# Substitutions in a nanobody designed against a Rhizobiaceae gene transfer agent family protein

Target, a gene transfer agent family protein from Rhizobiaceae: MTVWKGGDHRFELRIGEFRALQSATGVGPLFLLGRIAGSQWFVDDIIETVRLGLIGGGVDDQAAKKLVDKVLVDNPTEIFKHAPLALFIIKTSLMGDDNDPVGEDDQGEQNAGSVTNSVA

Starting nanobody, numbered sequentially along its chain: QVQLVESGGGLVQAGGSLRLSCTASGYTGNIFLMAWYRQAPGKERELVAAIAKFEIEIYADSVKGRFTISRDNTKNTVSLQMDSLKPEDTAVYYCNADGWDGIRRRFLSFWGQGTQVTVSS

Folding the sequences together gives this model.
């Protein structure tokens, strides 16, 4: 359950929503994820991710569109603020919340020092 | 590059409250989401709550309405207020931070050591 500007909703992208998102954005979901995270997003990257996430989460198409129009389309300054939500929706739908809580690190790479040790 | 330190765990009776705290140190500019996960013995790790900028909060159904996540950006601290605790909330609680490395174009995930929460009846 997510608390956001539009209220309290579940968000999920199932395969149908992923395919619609690819059509709407012109790119695959991993590329889209990086484009959003890198602050190179188009407005529809955010808007369509949120709208399709609502649909996959159980909101009907027309209600999802009305909600996204009210929150984002009609208030363009909210689009930037919702980039983190779009990232969460795509990341969790592609990869789940599967992270090792102890010793979890991306230890294929040492150069960044970007992961923390679980034994401490 | 990011280190997370949890505190606030302990033993509490059912119906009681605890407040977990997690402070991030190091280079945190790439962090877009901070979260609490938990793992009970013999169970898979599960998301409890997550928070991003701009009043976006995510909750597991089992804790919605009882737990509140909050963020203090001036101190790089995320807290989890846990009210109306139940024995099934007993687990090790882990702080997590997700970030994006723009140079390597990859996601990063940082984890704390975990703090034990035990709820007795």
């Amino acid at each position: 359950m997510t608390v956001w500007k539009g209220g309290d909703h579940r968000f999920e992208l199932r395969i149908g929503e992923f395919r619609a998102l690819q059509s709407a954005t012109g790119v695959g979901p991993l590329f889209l994820l990086g484009r959003i995270a890198g602050s190179q997003w188009f407005v529809d990257d955010i808007i369509e991710t949120v709208r399709l996430g609502l649909i996959g989460g159980g909101v009907d198409d027309q209600a999802a569109k009305k909600l996204v129009d009210k929150v984002l389309v009609d208030n363009p300054t909210e689009i930037f603020k919702h980039a983190p939500l779009a990232l969460f929706i795509i990341k969790t739908s592609l990869m789940g919340d599967d992270n090792d809580p102890v010793g979890e690190d991306d230890q294929g790479e040492q150069n960044a020092g970007s992961v923390t040790n679980s034994v401490a | 590059q990011v280190q997370l330190v949890e505190s606030g765990g302990g033993l509490v009776q059912a119906g009681g409250s605890l407040r977990l705290s997690c402070t991030a140190s190091g280079y945190t500019g790439n962090i877009f989401l901070m979260a609490w996960y938990r793992q009970a013995p013999g169970k898979e790790r599960e998301l409890v709550a997550a928070i991003a900028k701009f009043e976006i909060e995510i909750y597991a159904d089992s804790v919605k309405g009882r737990f509140t996540i909050s963020r203090d950006n001036t101190k790089n601290t995320v807290s989890l207020q846990m009210d109306s605790l139940k024995p099934e909330d007993t687990a090790v609680y882990y702080c997590n931070a997700d970030g994006w490395d723009g140079i390597r174009r990859r996601f990063l995930s940082f984890w704390g050591q975990g703090t034990q929460v035990t709820v007795s009846s």

All structures and binding outcomes here came from computed predictions, not measurements.

## G99R

Binder G99, in CDR3, had no stable contact with the target. Judged against the starting design, G99R improved predicted binding and became the current lead. R99 made no stable contact either, but the nanobody shifted and its F107 gained packing against target K91. Any benefit was probably indirect, perhaps because replacing a flexible glycine restrained the loop.

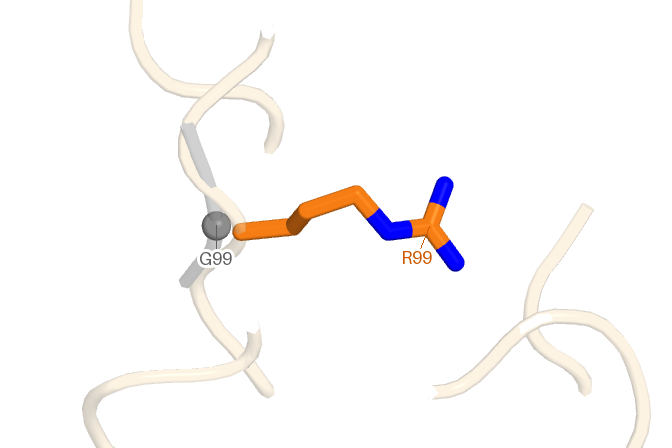
G99R, with no target residue near enough to draw; close-ups show old side chains in gray, new ones in orange and target residues in blue. These views use one predicted model apiece and draw its polar contacts as dashes; the text goes by what most predictions agree on, which may be fewer bonds.

## Y59L+D98L+W100Y

Binder Y59 (CDR2) packed against target V3 and shared a backbone hydrogen bond with M1. In CDR3, D98 formed a salt bridge with target K91 and a hydrogen bond with N99, while W100 lay against target G34 and A37. Predicted binding fell far below the current lead's, and no reliable pose emerged. Leucine cannot form a salt bridge, but the other substitutions may also have contributed.

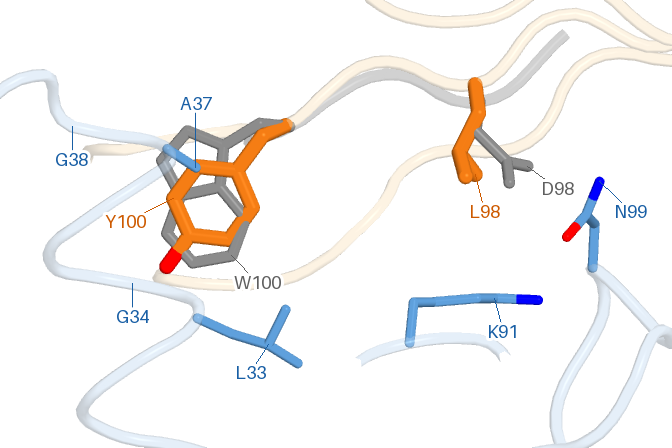
W100Y and D98L, with target L33, G34, A37, G38, K91 and N99.

## R105G

Binder R105, in CDR3, only grazed target G34. With R105G introduced, the modelled complex was about as tight as before. The pose shifted and glycine made no lasting contact, suggesting that the arginine had contributed little.

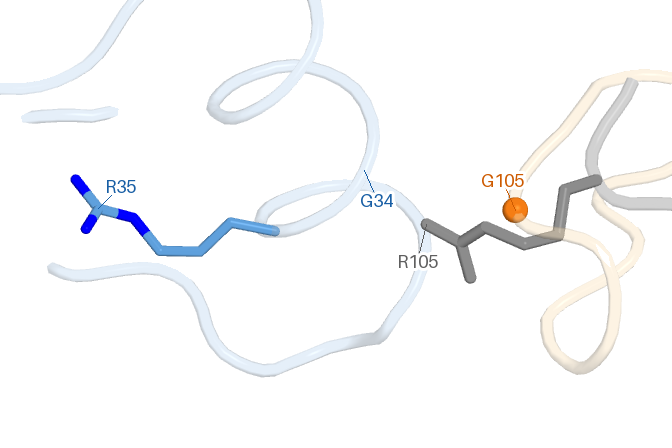
R105G, with target G34 and R35.

## F54Y

Binder F54, in CDR2, rested against target F80, K81 and P84. F54Y was predicted to be affinity-neutral. In a shifted pose, tyrosine kept F80 and K81 but not P84, and binder R45 gained packing against target P101. The retained aromatic ring probably did much the same job.

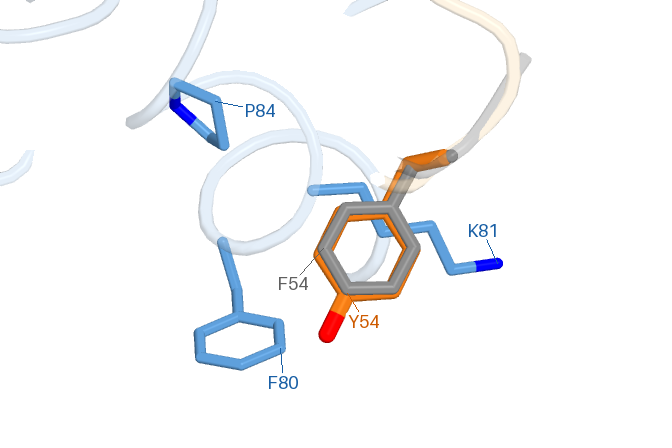
F54Y, with target F80, K81 and P84.

## S109N

Binder S109, in CDR3, made a backbone hydrogen bond to target D100. Relative to the current lead, S109N left predicted binding essentially unchanged. The nanobody moved, N109 packed against target N99, and binder Y37 and N96 gained hydrogen bonds to the target's D97 backbone and N99, respectively. These polar contacts apparently offered no net advantage, and the substitution was not kept at this stage.

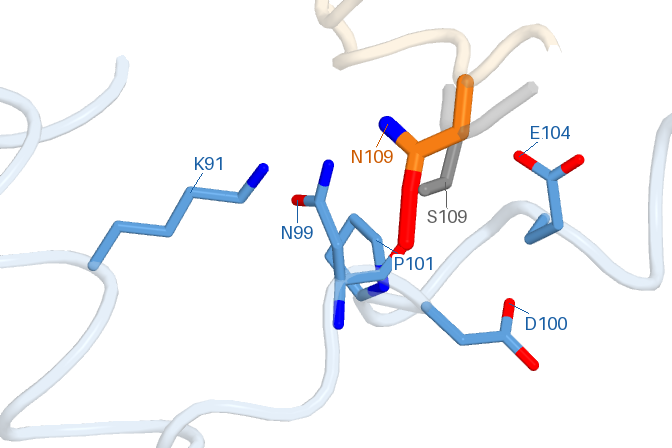
S109N, with target K91, N99, D100, P101 and E104.

## E55G+E57T+D98N

In the binder's CDR2, E55 brushed target V3 and W4, and E57 paired its backbone with V3. Binder D98 engaged target K91 and N99. Computed binding dropped sharply, leaving no trustworthy pose. Asparagine resembles aspartate but lacks its charge, so losing the K91 salt bridge was a plausible cause, though the CDR2 substitutions could also have disturbed the backbone pairing.

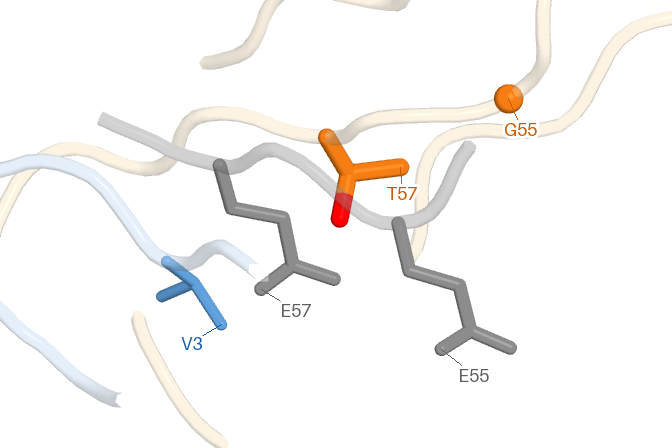
E57T and E55G, with target V3.

## I58V+Y59I+F107D

Binder I58 packed against target T2 and F88, and its neighbor Y59 contacted target M1 and V3. In CDR3, F107 lay against target L33, A37 and K91. With these substitutions, the complex was predicted to be much weaker and could not be modelled with confidence. Aspartate would suit the largely nonpolar site of F107 poorly, and smaller side chains at 58 and 59 may have added to the loss.

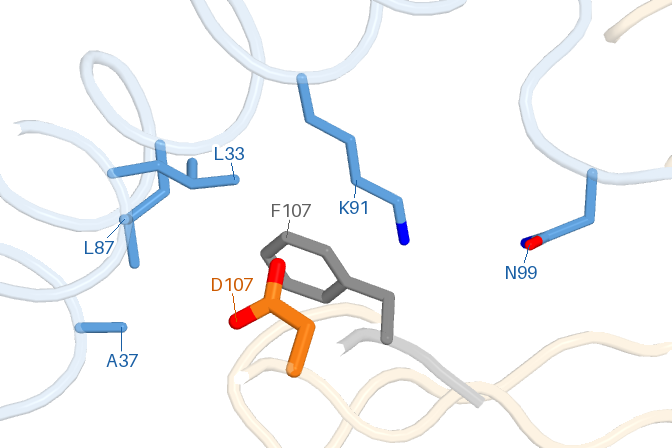
F107D, with target L33, A37, L87, K91 and N99.

## A52L+L108E+S109N

Binder A52 (CDR2) and L108 (CDR3) made only glancing contact with target P84 and D100, respectively, while S109 had its backbone hydrogen bond to target D100. The combination was predicted to enhance affinity and became the current lead, with G99R retained.

In the new pose, L52 packed against target P84, L85 and F88, apparently filling a hydrophobic patch that alanine was too short to cover. E108 packed against target T116, and N109 touched target N99 and V115, pairing its backbone with the latter. Binder K53 and I56 gained contacts with target P84 and W4, respectively, while W100 lost G34. S109N alone had been neutral, so the gain probably needed at least one of the other substitutions, but neither was tried separately.

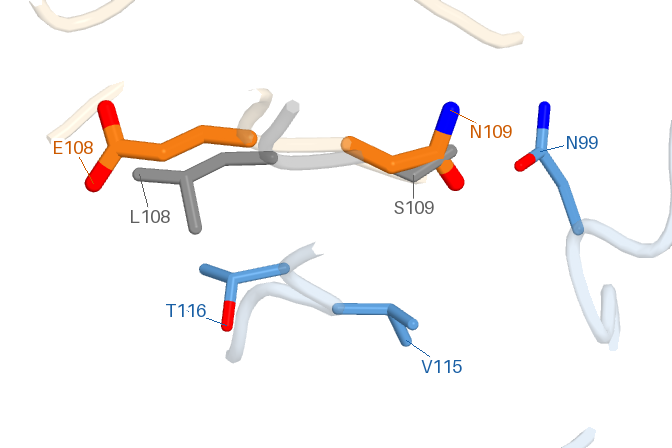
S109N and L108E, with target N99, V115 and T116 and the old binder superimposed on the new pose.

## F54Q+I56K+D98Y

Binder F54 covered target F80, K81 and P84, I56 packed against target W4 and L85, and D98 paired with target K91. Against the current lead, this variant greatly diminished predicted binding and gave no dependable pose. It made two hydrophobic residues polar and removed the acid from a salt bridge, and any of these could have been costly.

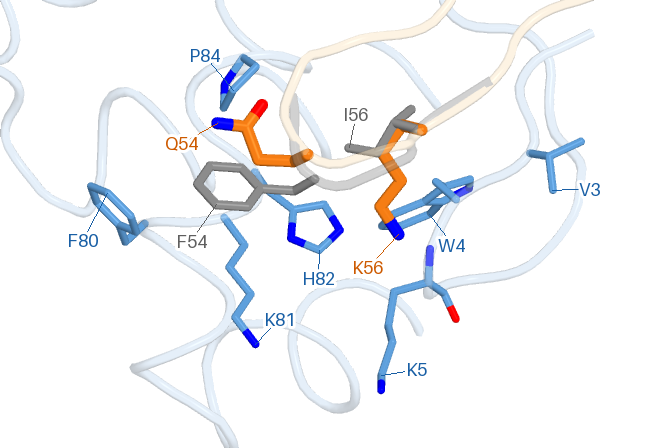
I56K and F54Q superimposed on the earlier design's pose, with target V3, W4, K5, F80, K81, H82 and P84.

## D98E+R105L+R106V

Binder D98 held the salt bridge to target K91, R105 skimmed target G34 and S118 to A120, and R106 packed against target T116 and S118. Predicted binding stayed level with the current lead. E98 preserved the bridge, suggesting that charge mattered more than length. V106 kept both contacts, and L105 paired its backbone with target V119 and packed against A120, while binder K53 lost target P84. None of these substitutions was kept.

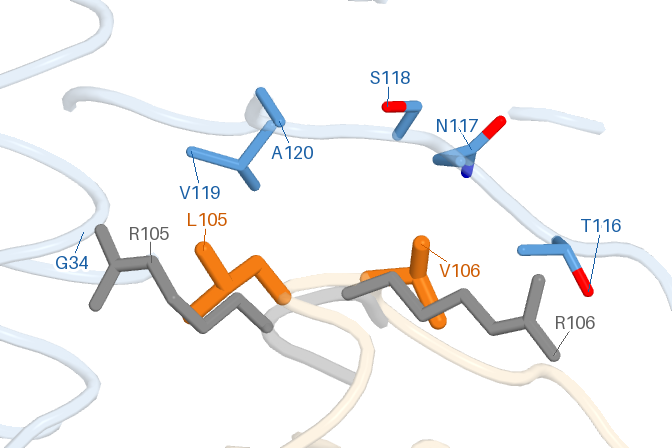
R106V and R105L, with target G34 and T116 through A120.

## L52P+R105N+E108L

Binder L52 sat on target P84, L85 and F88, R105 lay at the edge of the interface, and E108 packed against target T116. Once these substitutions were introduced, the modelled complex was far weaker. P52 reached only P84, and neither N105 nor L108 held a contact. The pose shifted, bringing new contacts elsewhere but separating binder K53 from target P84 and binder F107 from target L87. Because position 105 had tolerated glycine and leucine, the changes at 52 and 108 were the likelier causes.

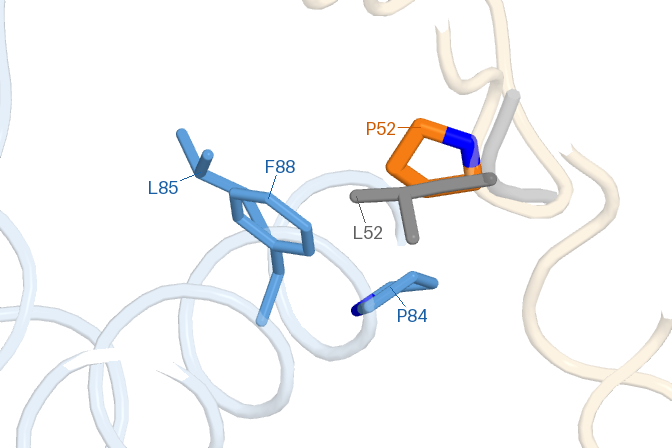
L52P, with target P84, L85 and F88.

## F54Y in the A52L+G99R+L108E+S109N background

Binder F54 still lay against target F80, K81 and P84. Here F54Y was again affinity-neutral in the prediction. Tyrosine kept all three contacts, so the site seemed to accept either ring without rewarding the hydroxyl.

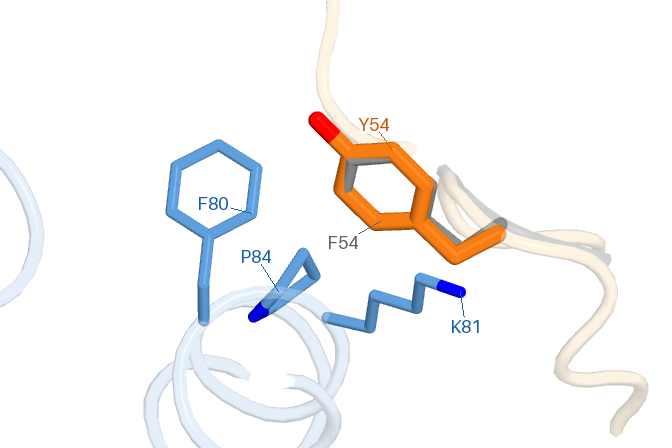
F54Y, with target F80, K81 and P84.

## F32Q+E57N+Y59L

Binder F32, in CDR1, packed against target L87. Binder E57 and Y59 paired their backbones with target V3 and M1, respectively, and Y59 also packed against V3. Compared with the current lead, the variant had greatly reduced predicted binding. Yet Q32 still touched L87, both backbone bonds survived, and N57 gained packing against V3. L59 lost its V3 contact, and binder K53 lost target P84. A polar glutamine may have suited L87 poorly, but the contacts did not fully explain so large a drop.

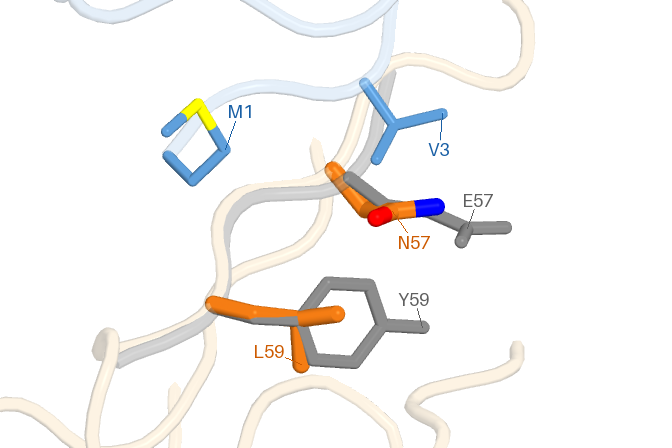
E57N and Y59L, with target M1 and V3.

## W100F

Binder W100 packed against target A37, G38 and V119 and hydrogen-bonded to the A37 backbone. With W100F, predicted binding was roughly flat. Phenylalanine lost the hydrogen bond but kept the packing, which therefore seemed the more important contribution.

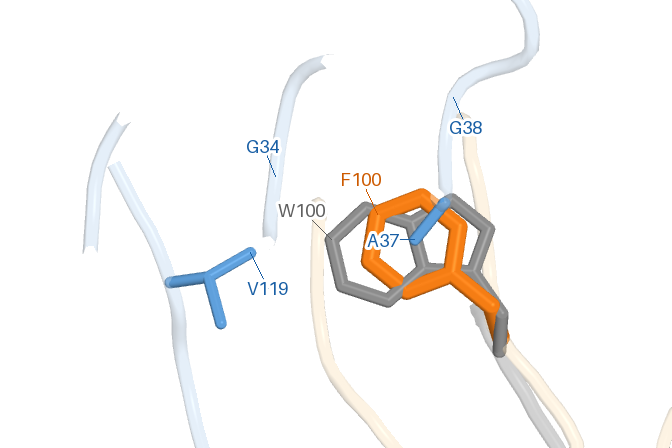
W100F, with target G34, A37, G38 and V119.

## R106Q

Binder R106 lay along target T116 and S118. When it became glutamine, the computed complex was neither clearly tighter nor weaker. Q106 kept only T116. Together with the earlier valine variant, this suggested that the position did not need a positive charge.

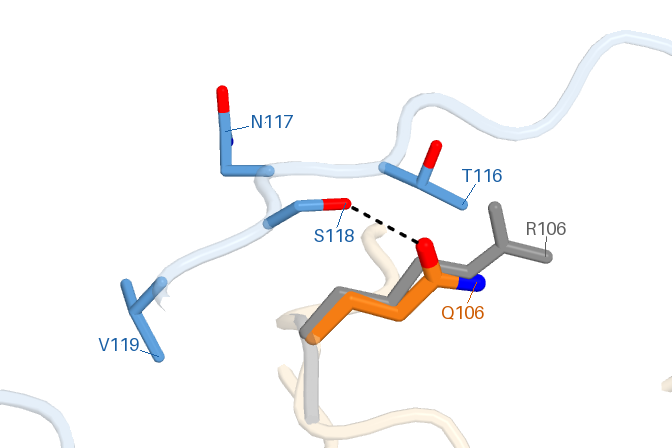
R106Q, with target T116, N117, S118 and V119.

## Y59R

Binder Y59 packed against target V3 while its backbone bonded to M1. Y59R was predicted to reduce affinity. R59 kept the backbone bond but lost V3. Binder K64 also lost its packing against target M1 and its salt bridge with D8, and binder L52 lost target L85. The ring probably supported the surrounding contacts, a view consistent with the losses in the combined variants carrying leucine or isoleucine here.

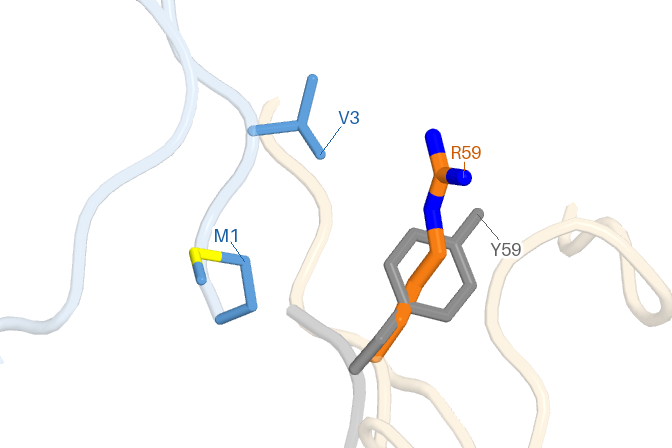
Y59R, with target M1 and V3.

## What the predictions favor against this target

The best design carried A52L+G99R+L108E+S109N. Its modelled interface was confident, and its predicted binding was far better than that of the starting nanobody.

Final sequence: QVQLVESGGGLVQAGGSLRLSCTASGYTGNIFLMAWYRQAPGKERELVAAILKFEIEIYADSVKGRFTISRDNTKNTVSLQMDSLKPEDTAVYYCNADRWDGIRRRFENFWGQGTQVTVSS

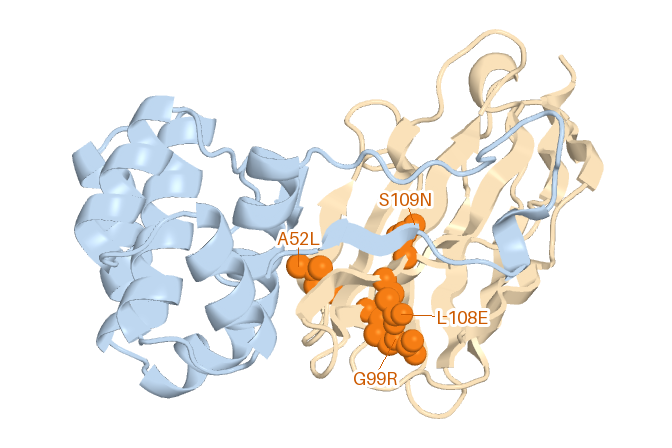
The final complex, with the target in pale blue, the binder in pale orange and side chains that differ from the start as orange spheres.

The predictions favor hydrophobic cover for the target's helical surface from F80 to F88, supplied by binder F32, L33, L52, F54, I56 and I58, with tyrosine also accepted at 54. Beside this patch, binder E57 and Y59 pair with the target's N-terminal strand, and tyrosine is preferred at 59. Framework D61 and K64 add salt bridges to target R10 and D8.

In CDR3, they favor an acid at 98, aspartate or glutamate, facing target K91. Tryptophan or phenylalanine suits position 100 over target A37 and G38, and F107 covers target L33, A37, L87 and K91. The backbones of binder F107 and N109 pair with the target's C-terminal strand, with E108 alongside. R99 appears to help indirectly, while 105 and 106 tolerate varied side chains.

The clearest thing to avoid is arginine at 59. Removing the charge at 98, putting proline at 52 and making the hydrophobic positions polar also look unfavorable, although those changes were tried only in combinations.